The target was a DUF357 domain-containing protein from a Micrarchaeota archaeon.

Target sequence: MQKSRAEKSLKKLYSRIDDSKSLGHHSRYPDVFNLAMQYAGDAAYYFKKEDYFSSFGCSDYAYGLLDALLILEGKKGDFPE

Starting antibody Fv, with heavy (HC) and light (LC) chains each numbered sequentially: VH: QVQLVQSGAEVKKPGASVKVSCKASGYLFTNNDIHWVRQAPGQGLEYMGWINLDDGDTNYAQKFQGRVTMTRDTSISTVYMEVRRLRSDDTAVYYCATLYWNYSVWGQGTLVTVSS VL: DIVMTQSPSSLSASVGDRVTITCRASQNIYKVLHWYQHEPGKAPKLLIYAADMLQGGVTSRFSGSGSGTDFTLTISTLQPEDFATYYCLQSYKDPLTFGGGTKVDIK

The predicted pose of the binder on its target:
């Protein structure tokens, strides 16, 4: 189901946003973090519009940006996907 | 970055219509919805609806359905918000805005006064 | 429509006070809740987006928390420039809806 996949992706993204924020990434990597937040906003926008393909794509991209920050700091294994 | 510039103040009589313009310039991200919000004297912010600048799709809050029409002219990157059958309680400052998560831009506001 | 219930509707406080404002959604909106500051004669200003994210250029005296239906805006140490009206806004579902506002006045 397109909607349920987008919804699940958004829930995972929100959790990863919390993970990244708890590590201070919003202060240390503001450019990458702010870009992730722009795509997170787009994912929510497309979800509201019932464009679940675009919502999923934006959400997955934002998640990947934050994952990269975890990887750079060697923290990937500390946070379940 | 987006800038929103609105048309000037209007004074109208009850029963008339008013049409407020909002010109967008600068970079528009993927979300091109322009939102309209008003504030009557002594009252809170009241959401009216949105129009998408690219495809002209609209969504109106229930209170305004049937009295408000939003249109656009893509050739000049401008949206319009029209309120018909004006009443004295339509006196307010009307704002257009983009409401992105981490990026919010508002027009300067347009005072519409409805008085006999 | 999602109803946003904001409290208190007004409060009086002194410079240096800690101020807490709450907003409750009539249904789950996850974290899709934003806080705005509005001064008379100016356009509203975004303070907090997505419940707890501080907008760039906004003083860290402002913080947000919550998810689901219950949300809080906190001003840790009130300053003279913070006397304004504050609004929550949900953008989870159309139509977008504001809370009723909280006017913060000097005591």
């Amino acid at each position: 189901m397109q909607k349920s996949r987008a919804e699940k992706s958004l829930k995972k993204l929100y959790s990863r946003i919390d993970d990244s924020k708890s590590l201070g990434h919003h202060s240390r990597y503001p450019d990458v973090f702010n870009l992730a937040m722009q795509y997170a906003g787009d994912a929510a926008y497309y979800f509201k519009k019932e464009d679940y393909f675009s919502s999923f794509g934006c959400s997955d991209y934002a998640y990947g940006l934050l994952d990269a920050l975890l990887i750079l700091e060697g923290k990937k294994g500390d946070f379940p996907e | 970055q987006v800038q929103l510039v609105q048309s000037g103040a209007e004074v109208k009589k009850p029963g008339a219509s008013v049409k407020v313009s909002c010109k967008a310039s600068g970079y528009l991200f993927t979300n091109n919805d322009i939102h309209w919000v008003r504030q009557a004297p002594g009252q809170g912010l009241e959401y009216m609806g949105w129009i998408n600048l690219d495809d002209g799709d609209t969504n109106y809050a229930q209170k305004f359905q049937g009295r408000v029409t939003m249109t656009r002219d893509t050739s000049i990157s401008t949206v319009y918000m029209e309120v018909r059958r004006l009443r004295s309680d339509d006196t307010a400052v009307y704002y257009c805005a983009t409401l992105y998560w981490n990026y919010s831009v508002w027009g300067q506001g347009t005072l519409v006064t409805v008085s006999s | 429509d999602i109803v946003m219930t904001q409290s208190p509707s007004s409060l009086s406080a002194s410079v240096g006070d800690r101020v807490t404002i709450t907003c409750r959604a009539s249904q789950n909106i996850y974290k899709v809740l934003h806080w705005y500051q509005h001064e008379p004669g100016k356009a509203p200003k975004l303070l907090i987006y997505a419940a707890d994210m501080l907008q760039g250029g906004v003083t860290s005296r402002f913080s947000g928390s919550g998810s689901g239906t219950d949300f809080t805006l906190t001003i840790s140490t009130l300053q003279p420039e913070d006397f304004a009206t504050y609004y929550c806004l949900q953008s989870y579902k159309d139509p977008l809806t504001f809370g009723g506002g909280t006017k913060v006045d000097i005591k």

All structures were computed rather than measured, so every effect on binding should be read as a prediction.

## Candidate 1: HC 52 and LC 92

As a variant of the starting design, the candidate carrying HC N52->Q and LC Y92->H was predicted to be a much weaker binder. HC N52 had only grazed target Y45, and LC Y92 had lain at the edge of target F47 and K48. The mutant could not be placed reliably on the target, and neither mutation could be blamed individually. The starting design remained the parent sequence.

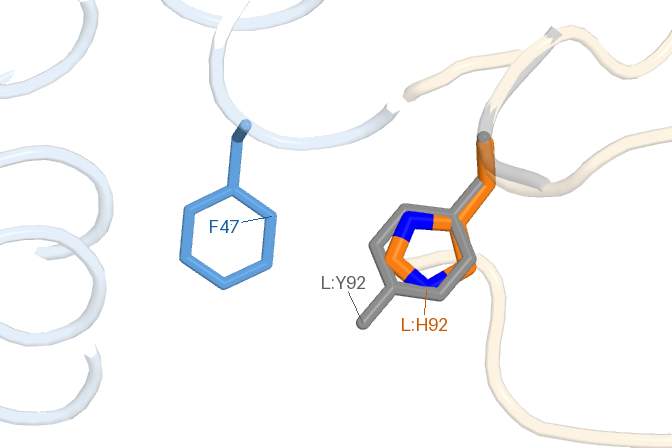
LC Y92->H near target F47, overlaid on the parent pose, with the old side chain in gray, the new one in orange and the target in blue. Dashes in these pictures mark polar contacts in a single prediction; a bond that most other predictions lack is treated as absent in the text.

## Candidate 2: LC 30

When LC Y30->K was modeled, the complex was strongly destabilized, with no dependable binding geometry. In CDR-L1, the tyrosine had hydrogen-bonded to target E7 and rested against target K11. Lysine could in principle pair with the glutamate, but it probably suffered from losing the ring and bringing a positive charge near target K11. The mutation was discarded.

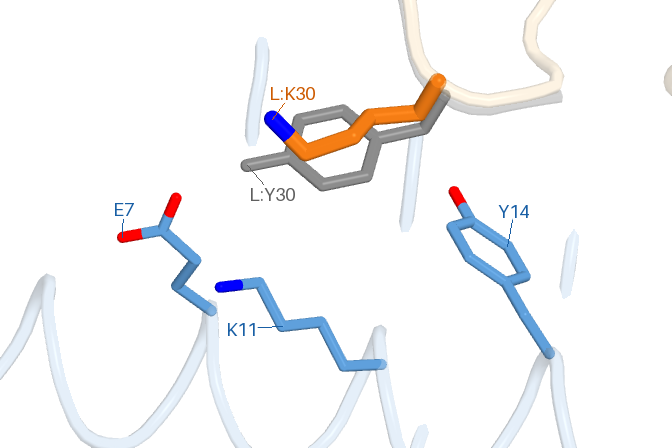
LC Y30->K overlaid on the parent pose, with target E7, K11 and Y14.

## Candidate 3: HC 33

With HC D33->S, the antibody was predicted to bind far less tightly. This CDR-H1 aspartate had packed against and hydrogen-bonded to target Y45 while forming a salt bridge with target K49. Serine is shorter and uncharged, which may explain why no convincing complex emerged. Aspartate was retained.

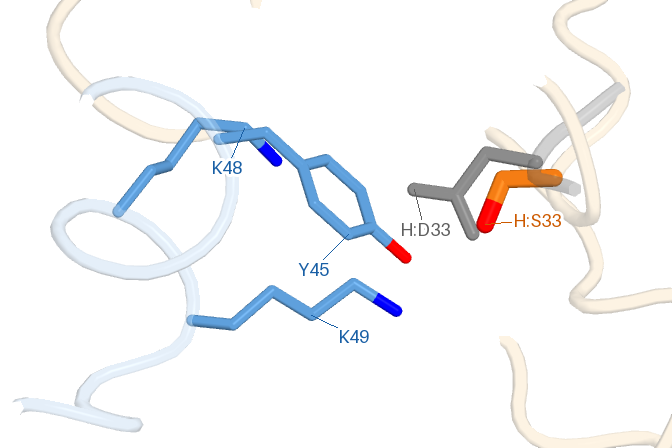
HC D33->S overlaid on the parent pose, with target Y45, K48 and K49.

## Candidate 4: HC 52

The predicted outcome of HC N52->W was a severe destabilization, leaving the antibody's placement uncertain. The CDR-H2 asparagine had made only marginal contact with target Y45, so lost contacts explained little. The indole may have been too bulky for the site, or the loop may have depended on asparagine for its shape. The parent sequence was kept.

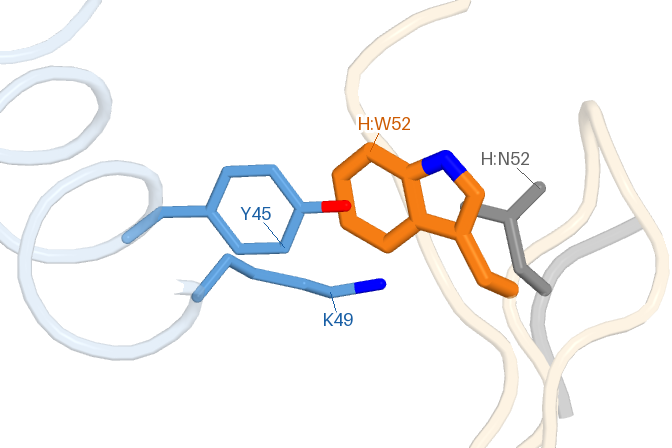
HC N52->W overlaid on the parent pose, with target Y45 and K49.

## Candidate 5: HC 50 and LC 52

Relative to the parent sequence, the candidate with HC W50->Y and LC D52->K was a weaker binder in the model. HC Y50 preserved the tryptophan's packing on target K49 and added a hydrogen bond to it. LC D52 had formed a salt bridge with target K21 while sitting near the like-charged target D18. Lysine paired with target D18 instead and kept the backbone hydrogen bond to target K21.

Elsewhere, HC D57 gained a salt bridge to target K49, and HC N102 lost its hydrogen bond to the backbone of target N34. The new polar contacts evidently did not offset the costs, which could not be assigned to either mutation. Both were dropped.

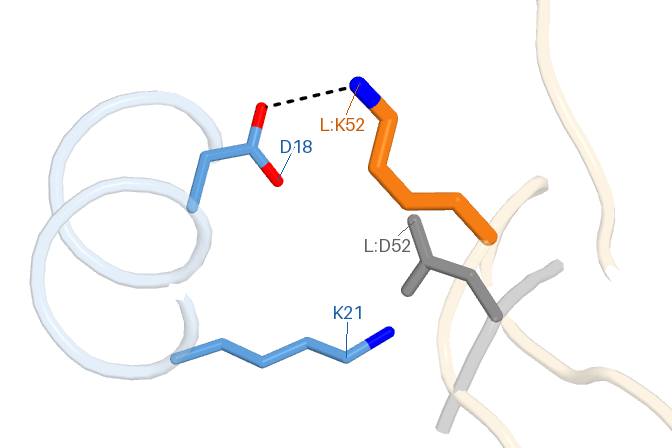
LC D52->K with target D18 and K21.

## Candidate 6: LC 94

Modeling LC D94->K greatly destabilized the complex, and no trustworthy pose was found. The CDR-L3 aspartate had lain against target K48 and formed a salt bridge with it. Reversing the charge presumably turned that attraction into repulsion, and the mutation was not carried forward.

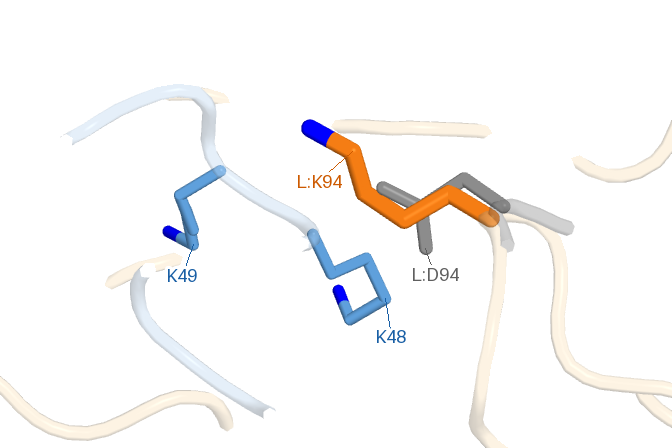
LC D94->K overlaid on the parent pose, with target K48 and K49.

## Candidate 7: HC 52

With HC N52->D, the antibody appeared in the model to bind much less tightly and lacked a well-defined position. Aspartate is nearly the same size as asparagine, so bulk could not account for every result here, and the faint original contact with target Y45 offered no explanation. Together with the glutamine and tryptophan candidates, this suggested that the asparagine amide might support CDR-H2 itself. It stayed in place.

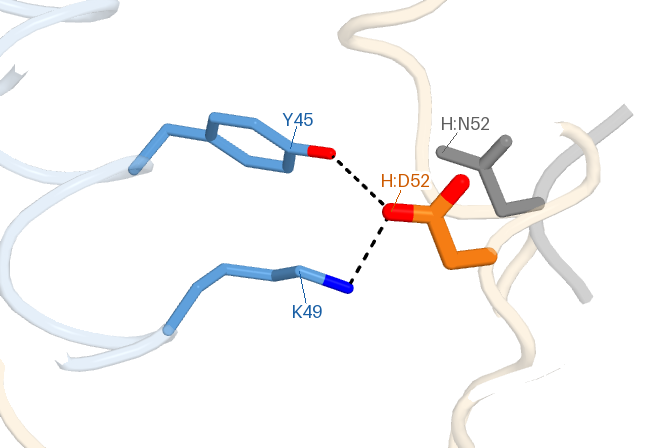
HC N52->D with target Y45 and K49.

## Candidate 8: LC 53

For LC M53->K, the computed outcome was a large loss of stability, with no credible bound arrangement. The CDR-L2 methionine had packed against target I17, K21 and F33. Lysine has similar reach, but its charged tip was probably ill suited to a largely nonpolar patch bordered by another lysine. Methionine was kept.

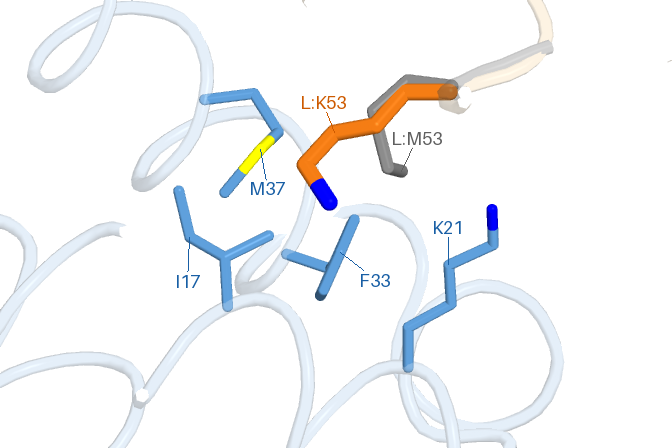
LC M53->K overlaid on the parent pose, with target I17, K21, F33 and M37.

## Candidate 9: LC 49

As a variant of the parent sequence, LC Y49->F was predicted to be about as effective a binder. Both versions of this framework residue packed against target M37, suggesting that the ring supplied the contact and the hydroxyl was dispensable. With no clear gain, the mutation was not adopted.

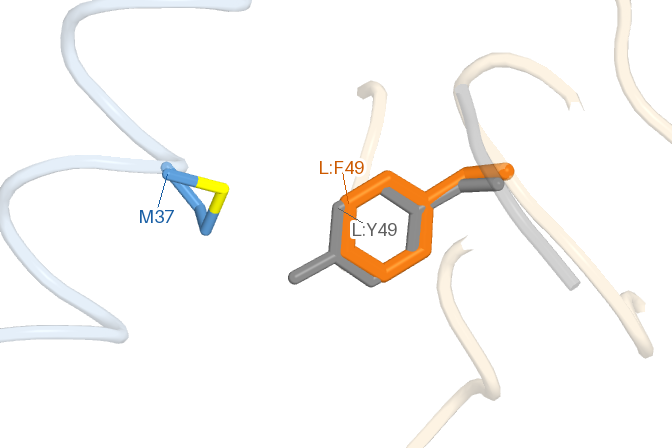
LC Y49->F with target M37.

## Candidate 10: HC 103

When HC Y103->I was modeled, the complex was stabilized. Neither side chain at this CDR-H3 position made lasting contact with the target, but the surrounding interface shifted. HC Y100 gained a hydrogen bond to target D42 and packed against target D42 and Y45. Meanwhile, HC T30 lost its hydrogen bond to target D42, HC F29 left target Q38, and HC W101 ceased to pack on target Y14.

The benefit was therefore probably indirect, with isoleucine allowing CDR-H3 to settle more favorably against the target. This candidate became the parent sequence.

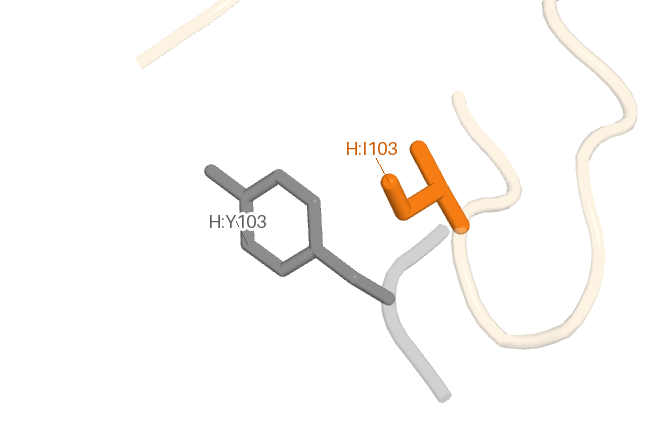
HC Y103->I, with no target residue near enough to be drawn.

## Candidate 11: LC 32 and LC 52

With LC V32->D and LC D52->A, predicted binding was far looser and the pose was unresolved. LC V32 had brushed target Y14 and A44, where a carboxylate might have been poorly accommodated. Alanine at LC 52 removed the like-charge pairing with target D18, but also the means of forming a salt bridge with target K21. Either mutation could have been responsible, and neither was kept.

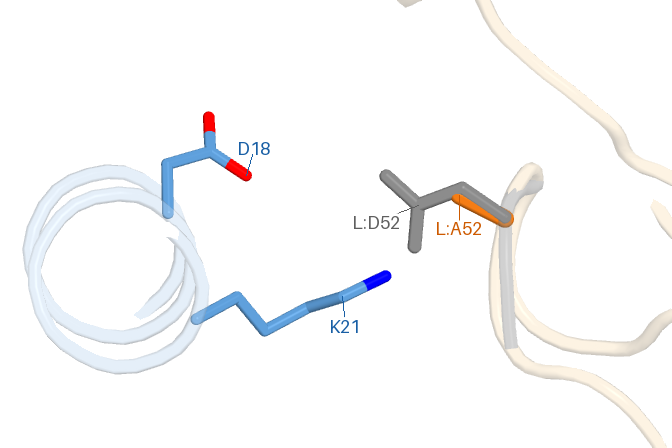
LC D52->A overlaid on the parent pose, with target D18 and K21.

## Candidate 12: LC 93

The modeled outcome of LC K93->L was a more stable complex. Both lysine and leucine at this CDR-L3 position only skimmed target K48, so the contacts did not explain the gain. Removing a positive charge near the target lysine was one plausible cause. The mutation joined HC Y103->I in the parent sequence.

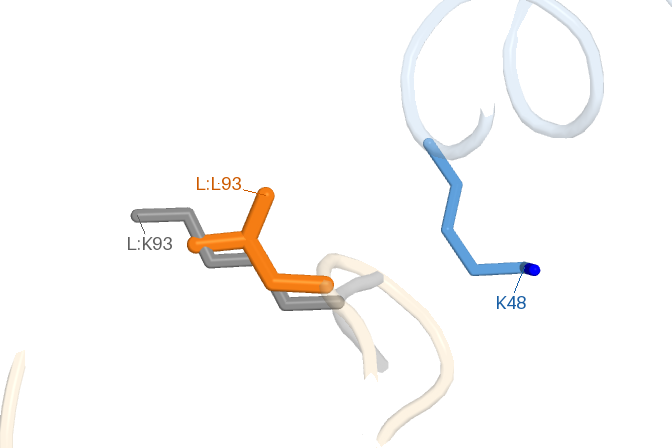
LC K93->L with target K48.

## Candidate 13: LC 94

Compared with the parent sequence, LC D94->E was predicted to be a far weaker binder, with no secure placement on the target. Glutamate preserved the charge that had paired with target K48 but added a methylene group. Since lysine had also fared badly, the site seemed to require the short reach of aspartate as well as, presumably, its charge. Aspartate was again retained.

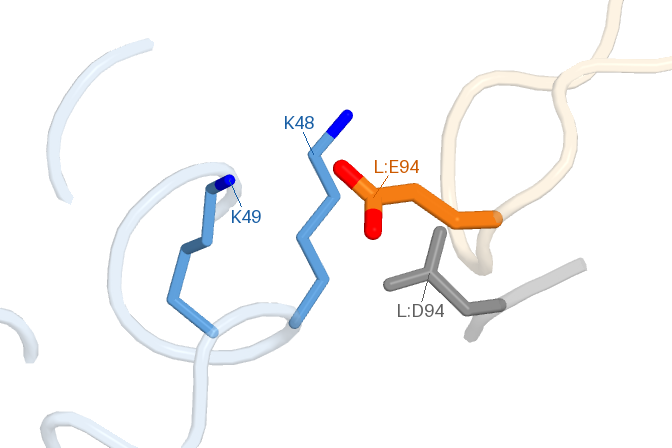
LC D94->E with target K48 and K49.

## Candidate 14: HC 101

When HC W101->M was modeled, the complex was heavily destabilized and its geometry became unreliable. The CDR-H3 tryptophan had covered target M37, A40, G41 and A44 and hydrogen-bonded to the backbone of target M37. Small residues such as alanine and glycine leave room on a helix for a broad ring, and a slender methionine probably could neither fill that space nor replace the hydrogen bond. The mutation was rejected.

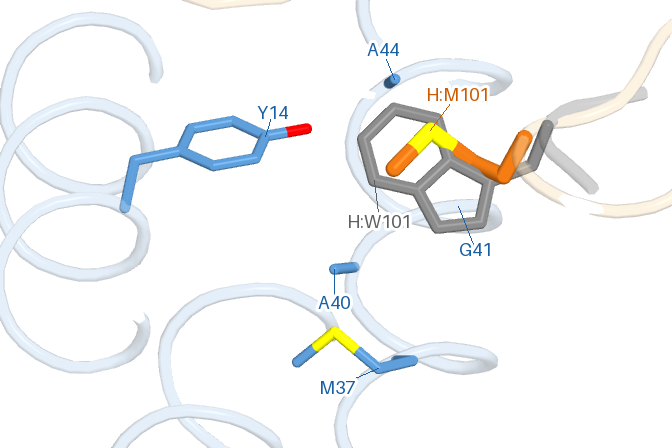
HC W101->M with target Y14, M37, A40, G41 and A44.

## Candidate 15: HC 30 and LC 96

With HC T30->K and LC L96->E, the antibody was predicted to bind more tightly. HC 30 had no persistent target contact before or after mutation. In CDR-L3, glutamate replaced the leucine's packing on target K48 with a salt bridge, adding an acidic partner alongside LC D94. This was an appealing explanation, although the mutations were not tested separately. Both entered the parent sequence.

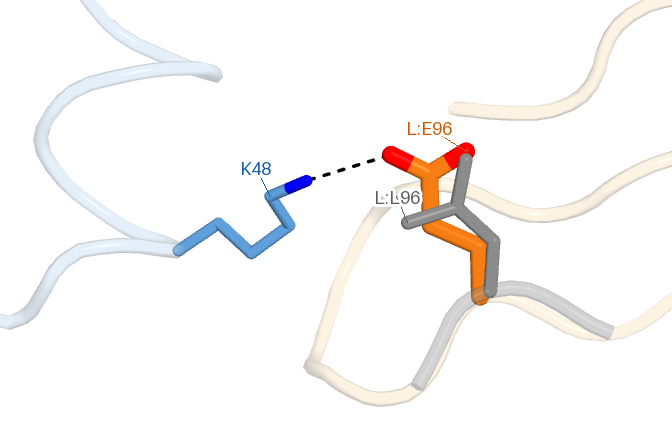
LC L96->E with target K48.

## Candidate 16: LC 92 and LC 96

The computed outcome of LC Y92->L with LC E96->L was a complex of essentially unchanged stability. In this parent sequence, LC Y92 hydrogen-bonded to target E7 and packed on target F47, and leucine kept only the packing. LC 96 reverted from a salt bridge with target K48 to packing against it.

Elsewhere, LC L93 gained contact with target F47, LC K31 packed against target D18, and HC W101 exchanged contact with target A44 for target Y14. The added packing may have offset the polar losses, and the result cautioned against treating the LC E96 salt bridge as essential. The parent sequence was left unchanged.

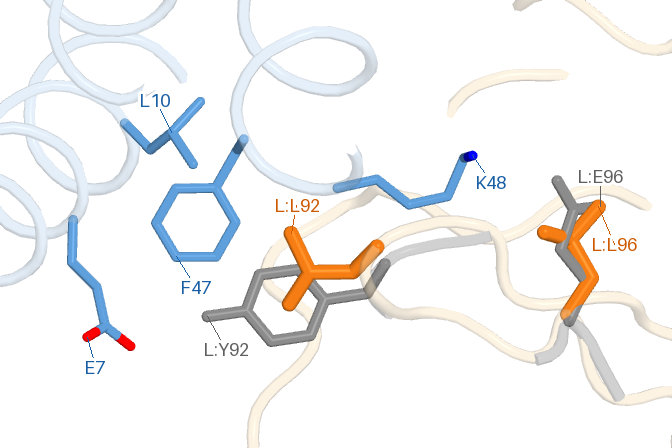
LC Y92->L and LC E96->L with target E7, L10, F47 and K48.

## Candidate 17: LC 96

As a variant of the parent sequence, LC E96->Y was predicted to bind much more weakly and yielded no reliable complex. Tyrosine could not maintain the salt bridge to target K48, but neither could leucine, which had been tolerated. Crowding by the larger, rigid ring was thus the likelier cause, and glutamate was kept.

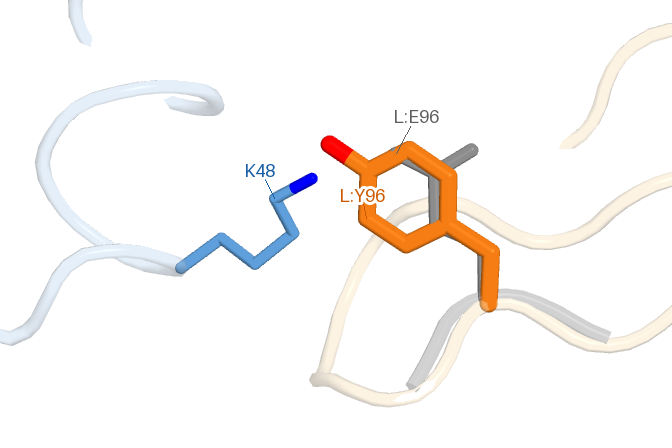
LC E96->Y overlaid on the parent pose, with target K48.

## The resulting design

The best design was candidate 15, carrying HC T30->K, HC Y103->I, LC K93->L and LC L96->E. It was predicted to bind far better than the starting antibody, and its interface was modeled with confidence.

Final sequence: VH: QVQLVQSGAEVKKPGASVKVSCKASGYLFKNNDIHWVRQAPGQGLEYMGWINLDDGDTNYAQKFQGRVTMTRDTSISTVYMEVRRLRSDDTAVYYCATLYWNISVWGQGTLVTVSS VL: DIVMTQSPSSLSASVGDRVTITCRASQNIYKVLHWYQHEPGKAPKLLIYAADMLQGGVTSRFSGSGSGTDFTLTISTLQPEDFATYYCLQSYLDPETFGGGTKVDIK

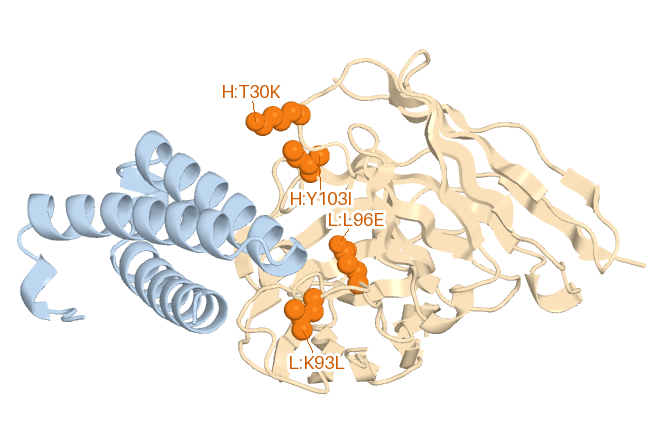
The whole final complex, with the target in pale blue, the antibody in pale orange and the side chains that differ from the start as orange spheres.

The predictions favored a nonpolar core flanked by well-matched polar contacts on the target's helices. The core called for tryptophan at HC 101 over target M37, A40, G41 and A44, and methionine rather than a charged residue at LC 53 near target F33. Tyrosines suited LC 30, beside target E7 and K11, and HC 100, beside target D42 and Y45. Either tyrosine or phenylalanine served at LC 49.

The target's lysines were best met by aspartates, at HC 33 for K49 and LC 94 for K48, where even glutamate was disfavored. LC D52 also paired with target K21, although it was never mutated alone. LC 96 accommodated glutamate or leucine, but not tyrosine. At the margins, the models preferred isoleucine at HC 103, leucine at LC 93 and the original asparagine at HC 52, despite their sparse contacts. Overall, they argued against adding positive charge near the target's lysines, trimming the key aromatic rings or assuming that a conservative mutation would be harmless.